Nanobody against FAM136A: notebook of mutations

The target was protein FAM136A from Pectinidae, the scallop family.

Target sequence: MEAAQARVQNAVTARSEELEKGQIRSVEAEMYKCNLKCVENQSYSVEDKDHCLERCSSRMMQIQKYVQSEMEAYQNRLQRCAMDCQDKARDKMPASPKDGVVDKIRGELEKCMINCADSHVELVGPMFKRMGKSIASNKYS

Starting nanobody, the first reference: QVQLVESGGGLVQAGGSLRLSCAASGFIDDPLVMAWYRQAPGKEREWVAAIAVAFGGTKYADSVKGRFTISRDNAKNTVYLQMNSLKPEDTAVYYCYVLGESHYWGQGTQVTVSA

No binding was measured for anything in these notes; structures and effects alike are computed predictions. Residues are numbered sequentially along each chain.

Step 1. p.Asp30Gln: a worse binder, by prediction. The mutation sat in CDR1 of the nanobody and exchanged a negatively charged side chain for a neutral, polar one of slightly greater length. In the reference, Asp30 had no steady contact with the target, so there was no clear interaction to lose. With Gln30 the model could not settle on a reliable placement of the nanobody, and no new contacts could be read. The contacts therefore did not explain the drop. The starting design remained the reference, with Asp30 in place.

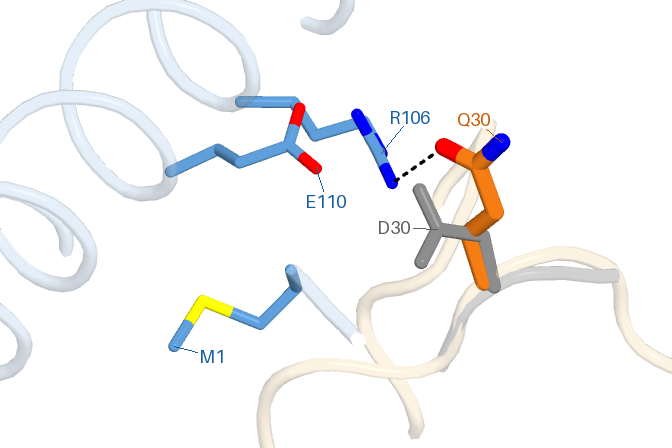
Close-up of p.Asp30Gln, with the old side chain in gray, the new one in orange and target residues Met1, Arg106 and Glu110 in blue. Dashes in these pictures mark polar contacts in a single prediction; the text goes by what most predictions agree on, which may be fewer bonds.

Step 2. Next to the reference, the p.Glu101Arg variant was predicted to bind the target better. Residue 101 lies in CDR3, and the mutation reversed its charge from negative to positive. Glu101 had made only slight contact with the target's Asp103 and Arg106. Arg101 stood close to Arg106, a pairing of like charges that would normally be counted as a cost. The gain was thus not explained by the contact at this position, and a benefit from the nearby Asp103 was no more than a possibility. Arg101 was carried forward in the new reference.

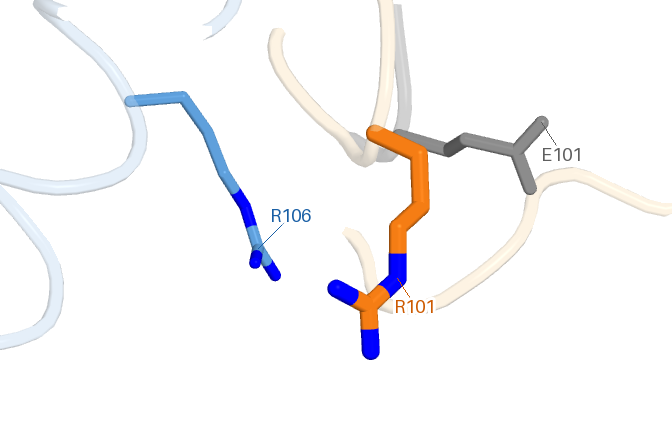
Close-up of p.Glu101Arg, with the target's Arg106 drawn.

Step 3. With p.Gly100Trp in place, the reference was expected to remain much the better binder of the target. Gly100, in CDR3, had made a hydrogen bond through its backbone to the target's Arg106. The mutation put a large aromatic side chain where there had been none, and the model no longer gave a dependable bound arrangement. A likely reason is that the tight space around Gly100 had no room for such bulk. Gly100 was kept, and the reference still carried Arg101 as its only change from the start.

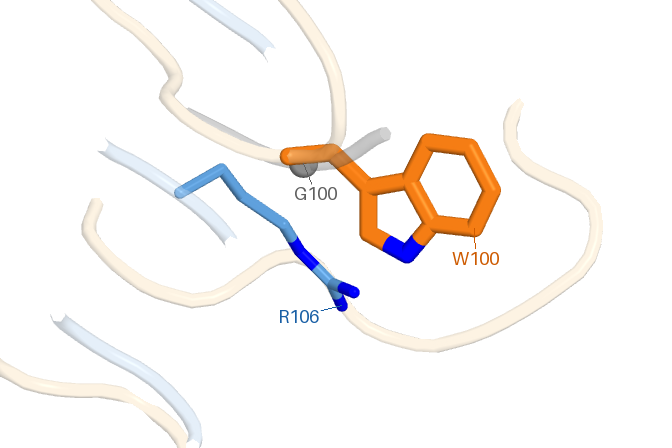
Close-up of p.Gly100Trp, the variant laid onto the earlier design's pose, with the target's Arg106 drawn.

Step 4. p.Gly100Tyr: a far worse binder, as modelled. This was the same CDR3 position, now given an aromatic ring with a polar hydroxyl group. The reference again had the backbone hydrogen bond from Gly100 to the target's Arg106, and again the variant had no trustworthy placement in which to look for a replacement. Tyrosine is smaller than tryptophan and more polar, yet the outcome was similar, which fits the inference that bulk itself was the difficulty here. The reference did not change.

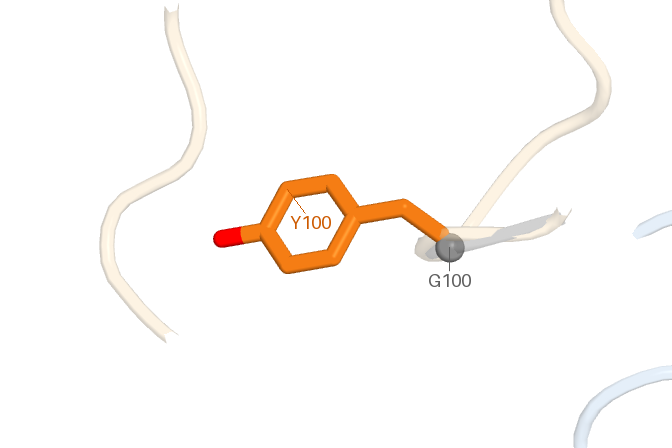
Close-up of p.Gly100Tyr, the variant laid onto the earlier design's pose, with no target residue close enough to be drawn.

Step 5. Next to the reference, the p.His103Gln variant was predicted to bind the target better. Residue 103 is near the end of CDR3. His103 had rested against the target's Pro97 and Val102; Gln103 kept the contact with Val102 and exchanged Pro97 for Met93. The mutation replaced an aromatic ring with a flexible, uncharged amide chain. That flexibility may have helped the side chain settle among these nonpolar neighbors, although one contact traded for another is thin evidence. Gln103 joined Arg101 in the new reference.

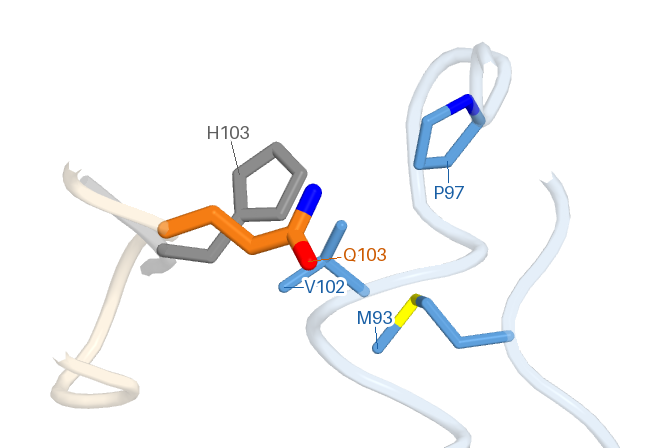
Close-up of p.His103Gln, with target residues Met93, Pro97 and Val102 drawn.

Step 6. With p.Asp30Gly/p.Ala52Leu/p.Phe55Ser in place, the reference was expected to be by far the better binder. Asp30 now had a role it had lacked in the starting design: a salt bridge and side-chain packing with the target's Arg106, plus a hydrogen bond from its backbone, despite the like charge of Glu110 nearby. In CDR2, Ala52 lightly met Met83, Gln86 and Met113, while Phe55 lay against Met1, Gln5, Leu78 and Ala117 and made a backbone hydrogen bond to Gln79. The triple variant had no reliable pose. Losing both the charge at 30 and the aromatic surface at 55 would plausibly hurt, but the three mutations came together and their shares could not be separated. None was kept.

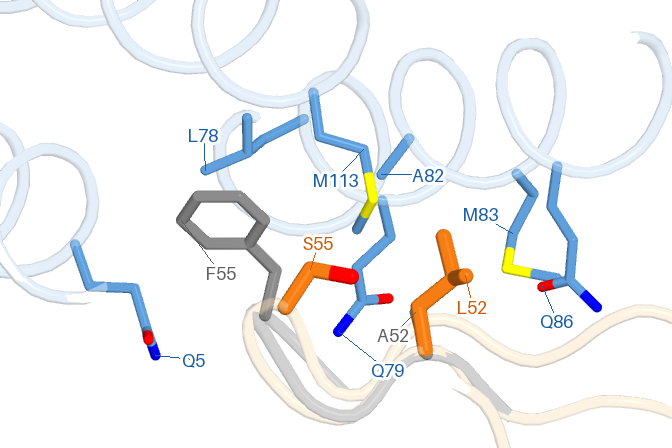
Close-up of p.Phe55Ser and p.Ala52Leu, the variant laid onto the earlier design's pose, with target residues Gln5, Leu78, Gln79, Ala82, Met83, Gln86 and Met113 drawn.

Step 7. p.Leu99Ile: a far worse binder, by prediction. The mutation, in CDR3, kept the side chain nonpolar and equal in size but moved its branch closer to the backbone. Leu99 had only grazed the target's Val102, Arg106 and Leu109, whereas Ile99 pressed against Arg106. Meanwhile Asp30 lost its backbone hydrogen bond to Arg106 and its packing there, and the nanobody's Leu32 also lost contact with Arg106. Ala54 gained a backbone hydrogen bond to the target's Gln5. The new contact at 99 probably came at the expense of CDR1's hold on Arg106. Leu99 stayed in the reference.

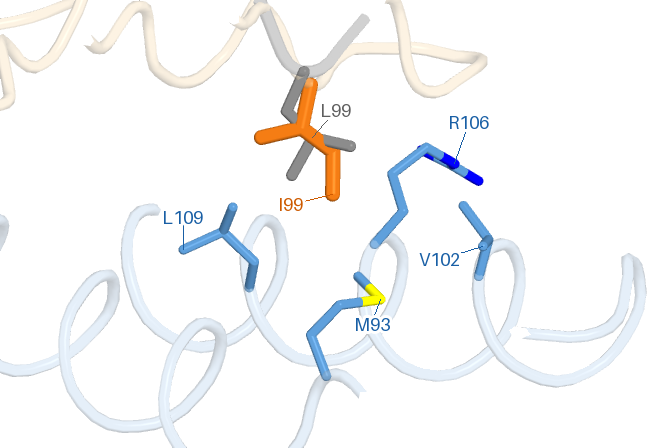
Close-up of p.Leu99Ile, with target residues Met93, Val102, Arg106 and Leu109 drawn.

Step 8. Next to the reference, the p.Asp30Asn/p.Phe55Leu/p.Gly57Ser variant was predicted to bind the target far worse. Asn30 was close in size to Asp30 but could not supply the negative charge of the salt bridge with the target's Arg106. Leu55 remained nonpolar but lacked the ring that had covered Met1, Gln5, Leu78 and Ala117. Gly57, also in CDR2, had made only light contact with Gln79 and Met83. The model found no dependable arrangement for the variant. The lost charge was a plausible contributor, but no single mutation could be blamed, and all three were dropped.

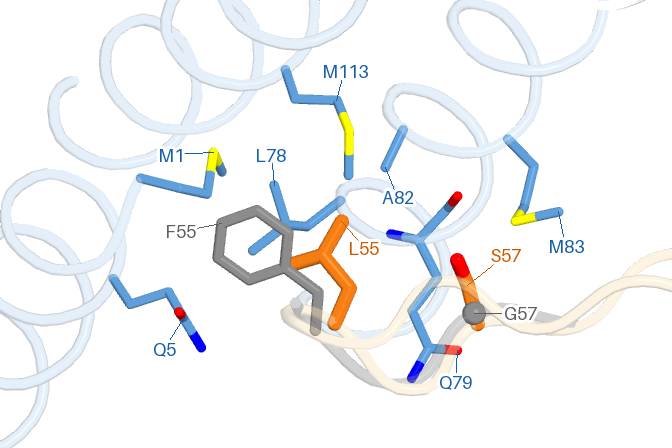
Close-up of p.Phe55Leu and p.Gly57Ser, the variant laid onto the earlier design's pose, with target residues Met1, Gln5, Leu78, Gln79, Ala82, Met83 and Met113 drawn.

Step 9. With p.Ala54Pro in place, the reference was expected to be outperformed as a binder of the target. Ala54, in CDR2, had rested on the target's Gln5; Pro54 moved the contact to Met1 and Met113. Elsewhere, the nanobody's Ala52 gained packing on Ala82, and Gln103 gave up Met93. Proline offers more nonpolar surface than alanine, which probably suited the two methionines. Pro54 was carried forward alongside Arg101 and Gln103.

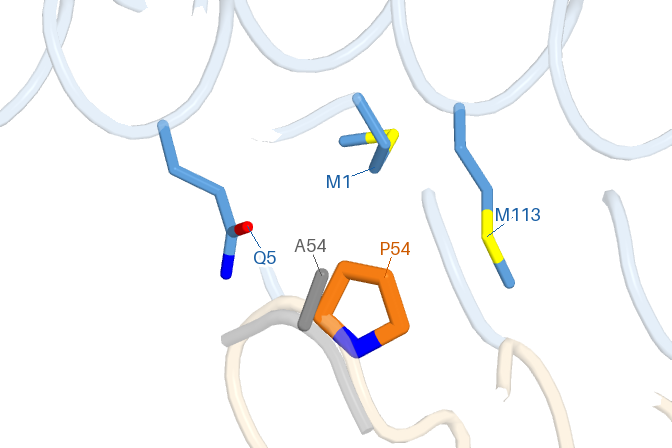
Close-up of p.Ala54Pro, with target residues Met1, Gln5 and Met113 drawn.

Step 10. p.Gly56Asn: no real change in predicted binding. Gly56, in CDR2, had lightly touched the target's Gln79, and Asn56 did the same. The added polar side chain brought no firmer contact, which agrees with the flat result. The reference kept Gly56.

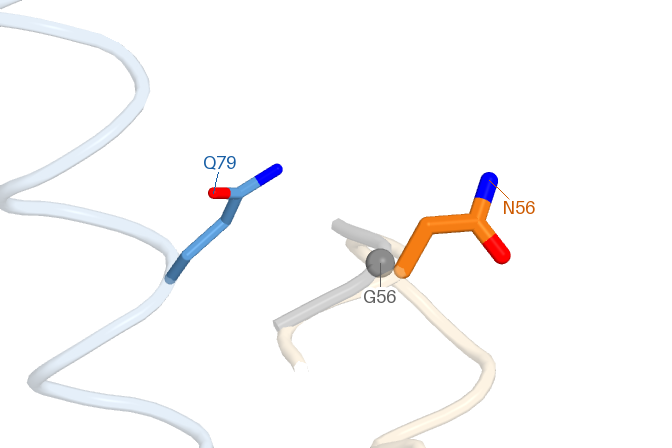
Close-up of p.Gly56Asn, with the target's Gln79 drawn.

Step 11. Next to the reference, the p.Leu32Arg variant was predicted to bind the target far worse. Leu32, in CDR1, had packed against the target's Arg106, Leu109 and Glu110. The mutation replaced this nonpolar side chain with a long, positively charged one, and no reliable pose resulted. Arginine could in principle have paired with Glu110, but a second positive charge near Arg106 and the loss of nonpolar surface beside Leu109 probably outweighed that. Leu32 was retained.

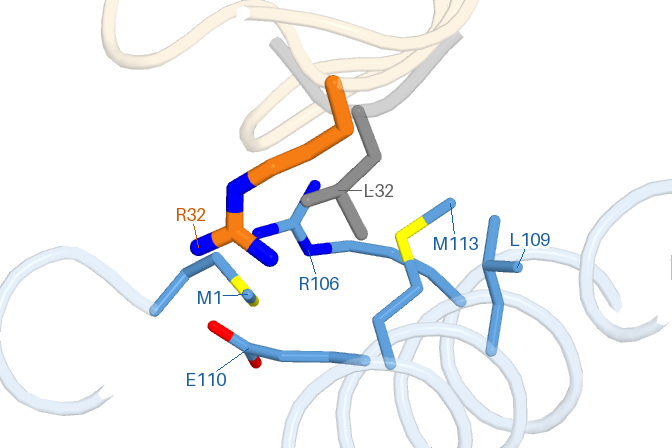
Close-up of p.Leu32Arg, the variant laid onto the earlier design's pose, with target residues Met1, Arg106, Leu109, Glu110 and Met113 drawn.

Step 12. With p.Thr58Val/p.Gly100Trp/p.Arg101Tyr in place, the reference was expected to remain much the better binder. Thr58, in CDR2, had only skimmed the target's Met83, and Arg101 had lightly touched Asp103 and Arg106. Gly100 still made its backbone hydrogen bond to Arg106. The variant could not be placed with confidence. Tryptophan at 100 had done as badly alone in an earlier reference, so its bulk was a reasonable suspect; the effects of Val58 and Tyr101 remained unknown. None of the three was kept.

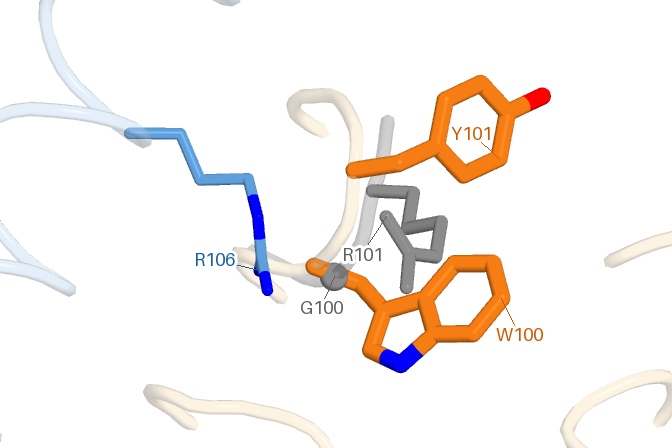
Close-up of p.Arg101Tyr and p.Gly100Trp, the variant laid onto the earlier design's pose, with the target's Arg106 drawn.

Step 13. p.Ala52Val/p.Gly57Pro/p.Gly100Ala: a far worse binder, as modelled. In CDR2, Ala52 had packed on the target's Ala82, and Gly57 had come lightly against Gln79 and Met83. In CDR3, Gly100 had its backbone hydrogen bond to Arg106. All three replacements added bulk, even if only a methyl group at 100, and the pose became unreliable. Crowding was a possible cause, but the trial could not say at which position. The reference stood.

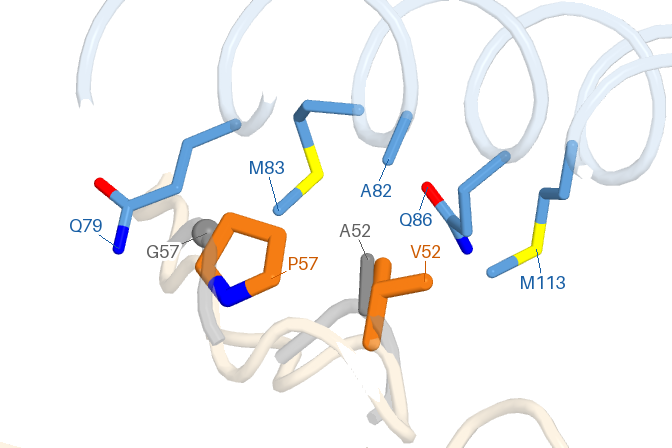
Close-up of p.Ala52Val and p.Gly57Pro, with target residues Gln79, Ala82, Met83, Gln86 and Met113 drawn.

Step 14. Next to the reference, the p.Asp30Trp variant was predicted to bind the target far worse. Asp30 now made a backbone hydrogen bond to the target's Arg106 and lay near the like charge of Glu2. Tryptophan removed that unfavorable pairing, yet the model lost any dependable placement. The absence of a negative charge near Arg106 may have mattered, as may the large ring. Asp30 was kept.

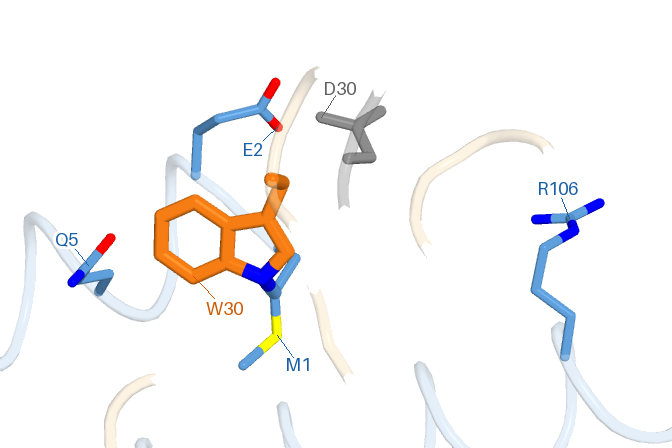
Close-up of p.Asp30Trp, with target residues Met1, Glu2, Gln5 and Arg106 drawn.

Step 15. With p.Ser102Asp in place, the reference was expected to be matched as a binder of the target. The nanobody's Ser102, in CDR3, had no steady contact, and Asp102 only brushed the target's Val102. A charged group gains little from a nonpolar neighbor, which fits the lack of effect. Ser102 stayed in the reference.

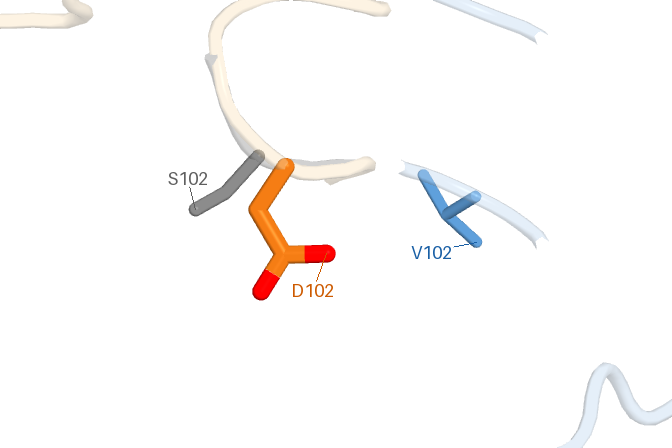
Close-up of p.Ser102Asp, with the target's Val102 drawn.

Step 16. p.Phe55Trp/p.Gly56Asn/p.Ser102Asp: a better binder, by prediction. Trp55 kept Phe55's contacts with the target's Met1, Gln5, Leu78 and Ala117 and added Ala82. Its backbone hydrogen bond to Gln79 remained, while the one to Gln75 was lost. Asn56 still only touched Gln79, and Asp102 came near the like charge of the target's Asp103. Since the latter two mutations had each been neutral alone in this same reference, the wider aromatic surface of Trp55 was the likeliest source of the gain, though it was not tested alone. All three were carried forward.

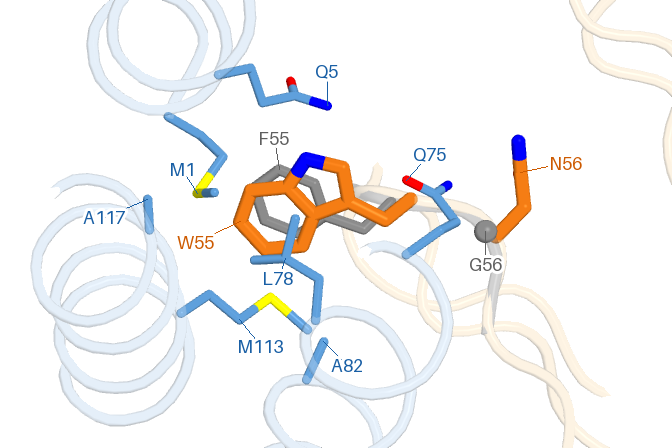
Close-up of p.Phe55Trp and p.Gly56Asn, with target residues Met1, Gln5, Gln75, Leu78, Ala82, Met113 and Ala117 drawn.

The variant from step 16 was the overall best, predicted to bind far better than the starting design and with a confidently modelled interface. It combined Pro54, Trp55, Asn56, Arg101, Asp102 and Gln103.

Final nanobody: QVQLVESGGGLVQAGGSLRLSCAASGFIDDPLVMAWYRQAPGKEREWVAAIAVPWNGTKYADSVKGRFTISRDNAKNTVYLQMNSLKPEDTAVYYCYVLGRDQYWGQGTQVTVSA

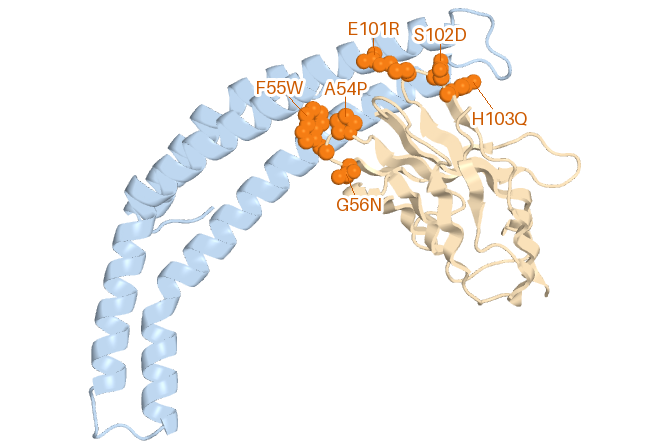
The whole final complex, with the target in pale blue, the nanobody in pale orange and the side chains that differ from the start shown as orange spheres.

What this target wants from a binder, as far as the predictions go, is a nonpolar CDR2 surface set against its helices. Position 55 favors a broad aromatic side chain over Met1, Leu78, Ala82 and Ala117, and position 54 favors proline against Met1 and Met113. Leu32 serves a similar nonpolar role beside Leu109, where arginine was strongly disfavored. Around the target's Arg106, the predictions favor keeping Asp30, since every replacement tried there did worse, alone or in company. They also favor glycine at 100: both large aromatic residues failed alone, while alanine was tried only in combination. Leu99 is best left alone, as even isoleucine upset the neighboring contacts. Arginine at 101 and glutamine at 103 were favored, though the contacts explain neither well. Positions 56 and 102 appear tolerant and carry little of the interface. Val33 against Gln86, Trp47 against Arg90 and Lys59 in its salt bridge with Asp87 also support the modelled complex; they were never varied, so keeping them is a cautious choice, not a tested one.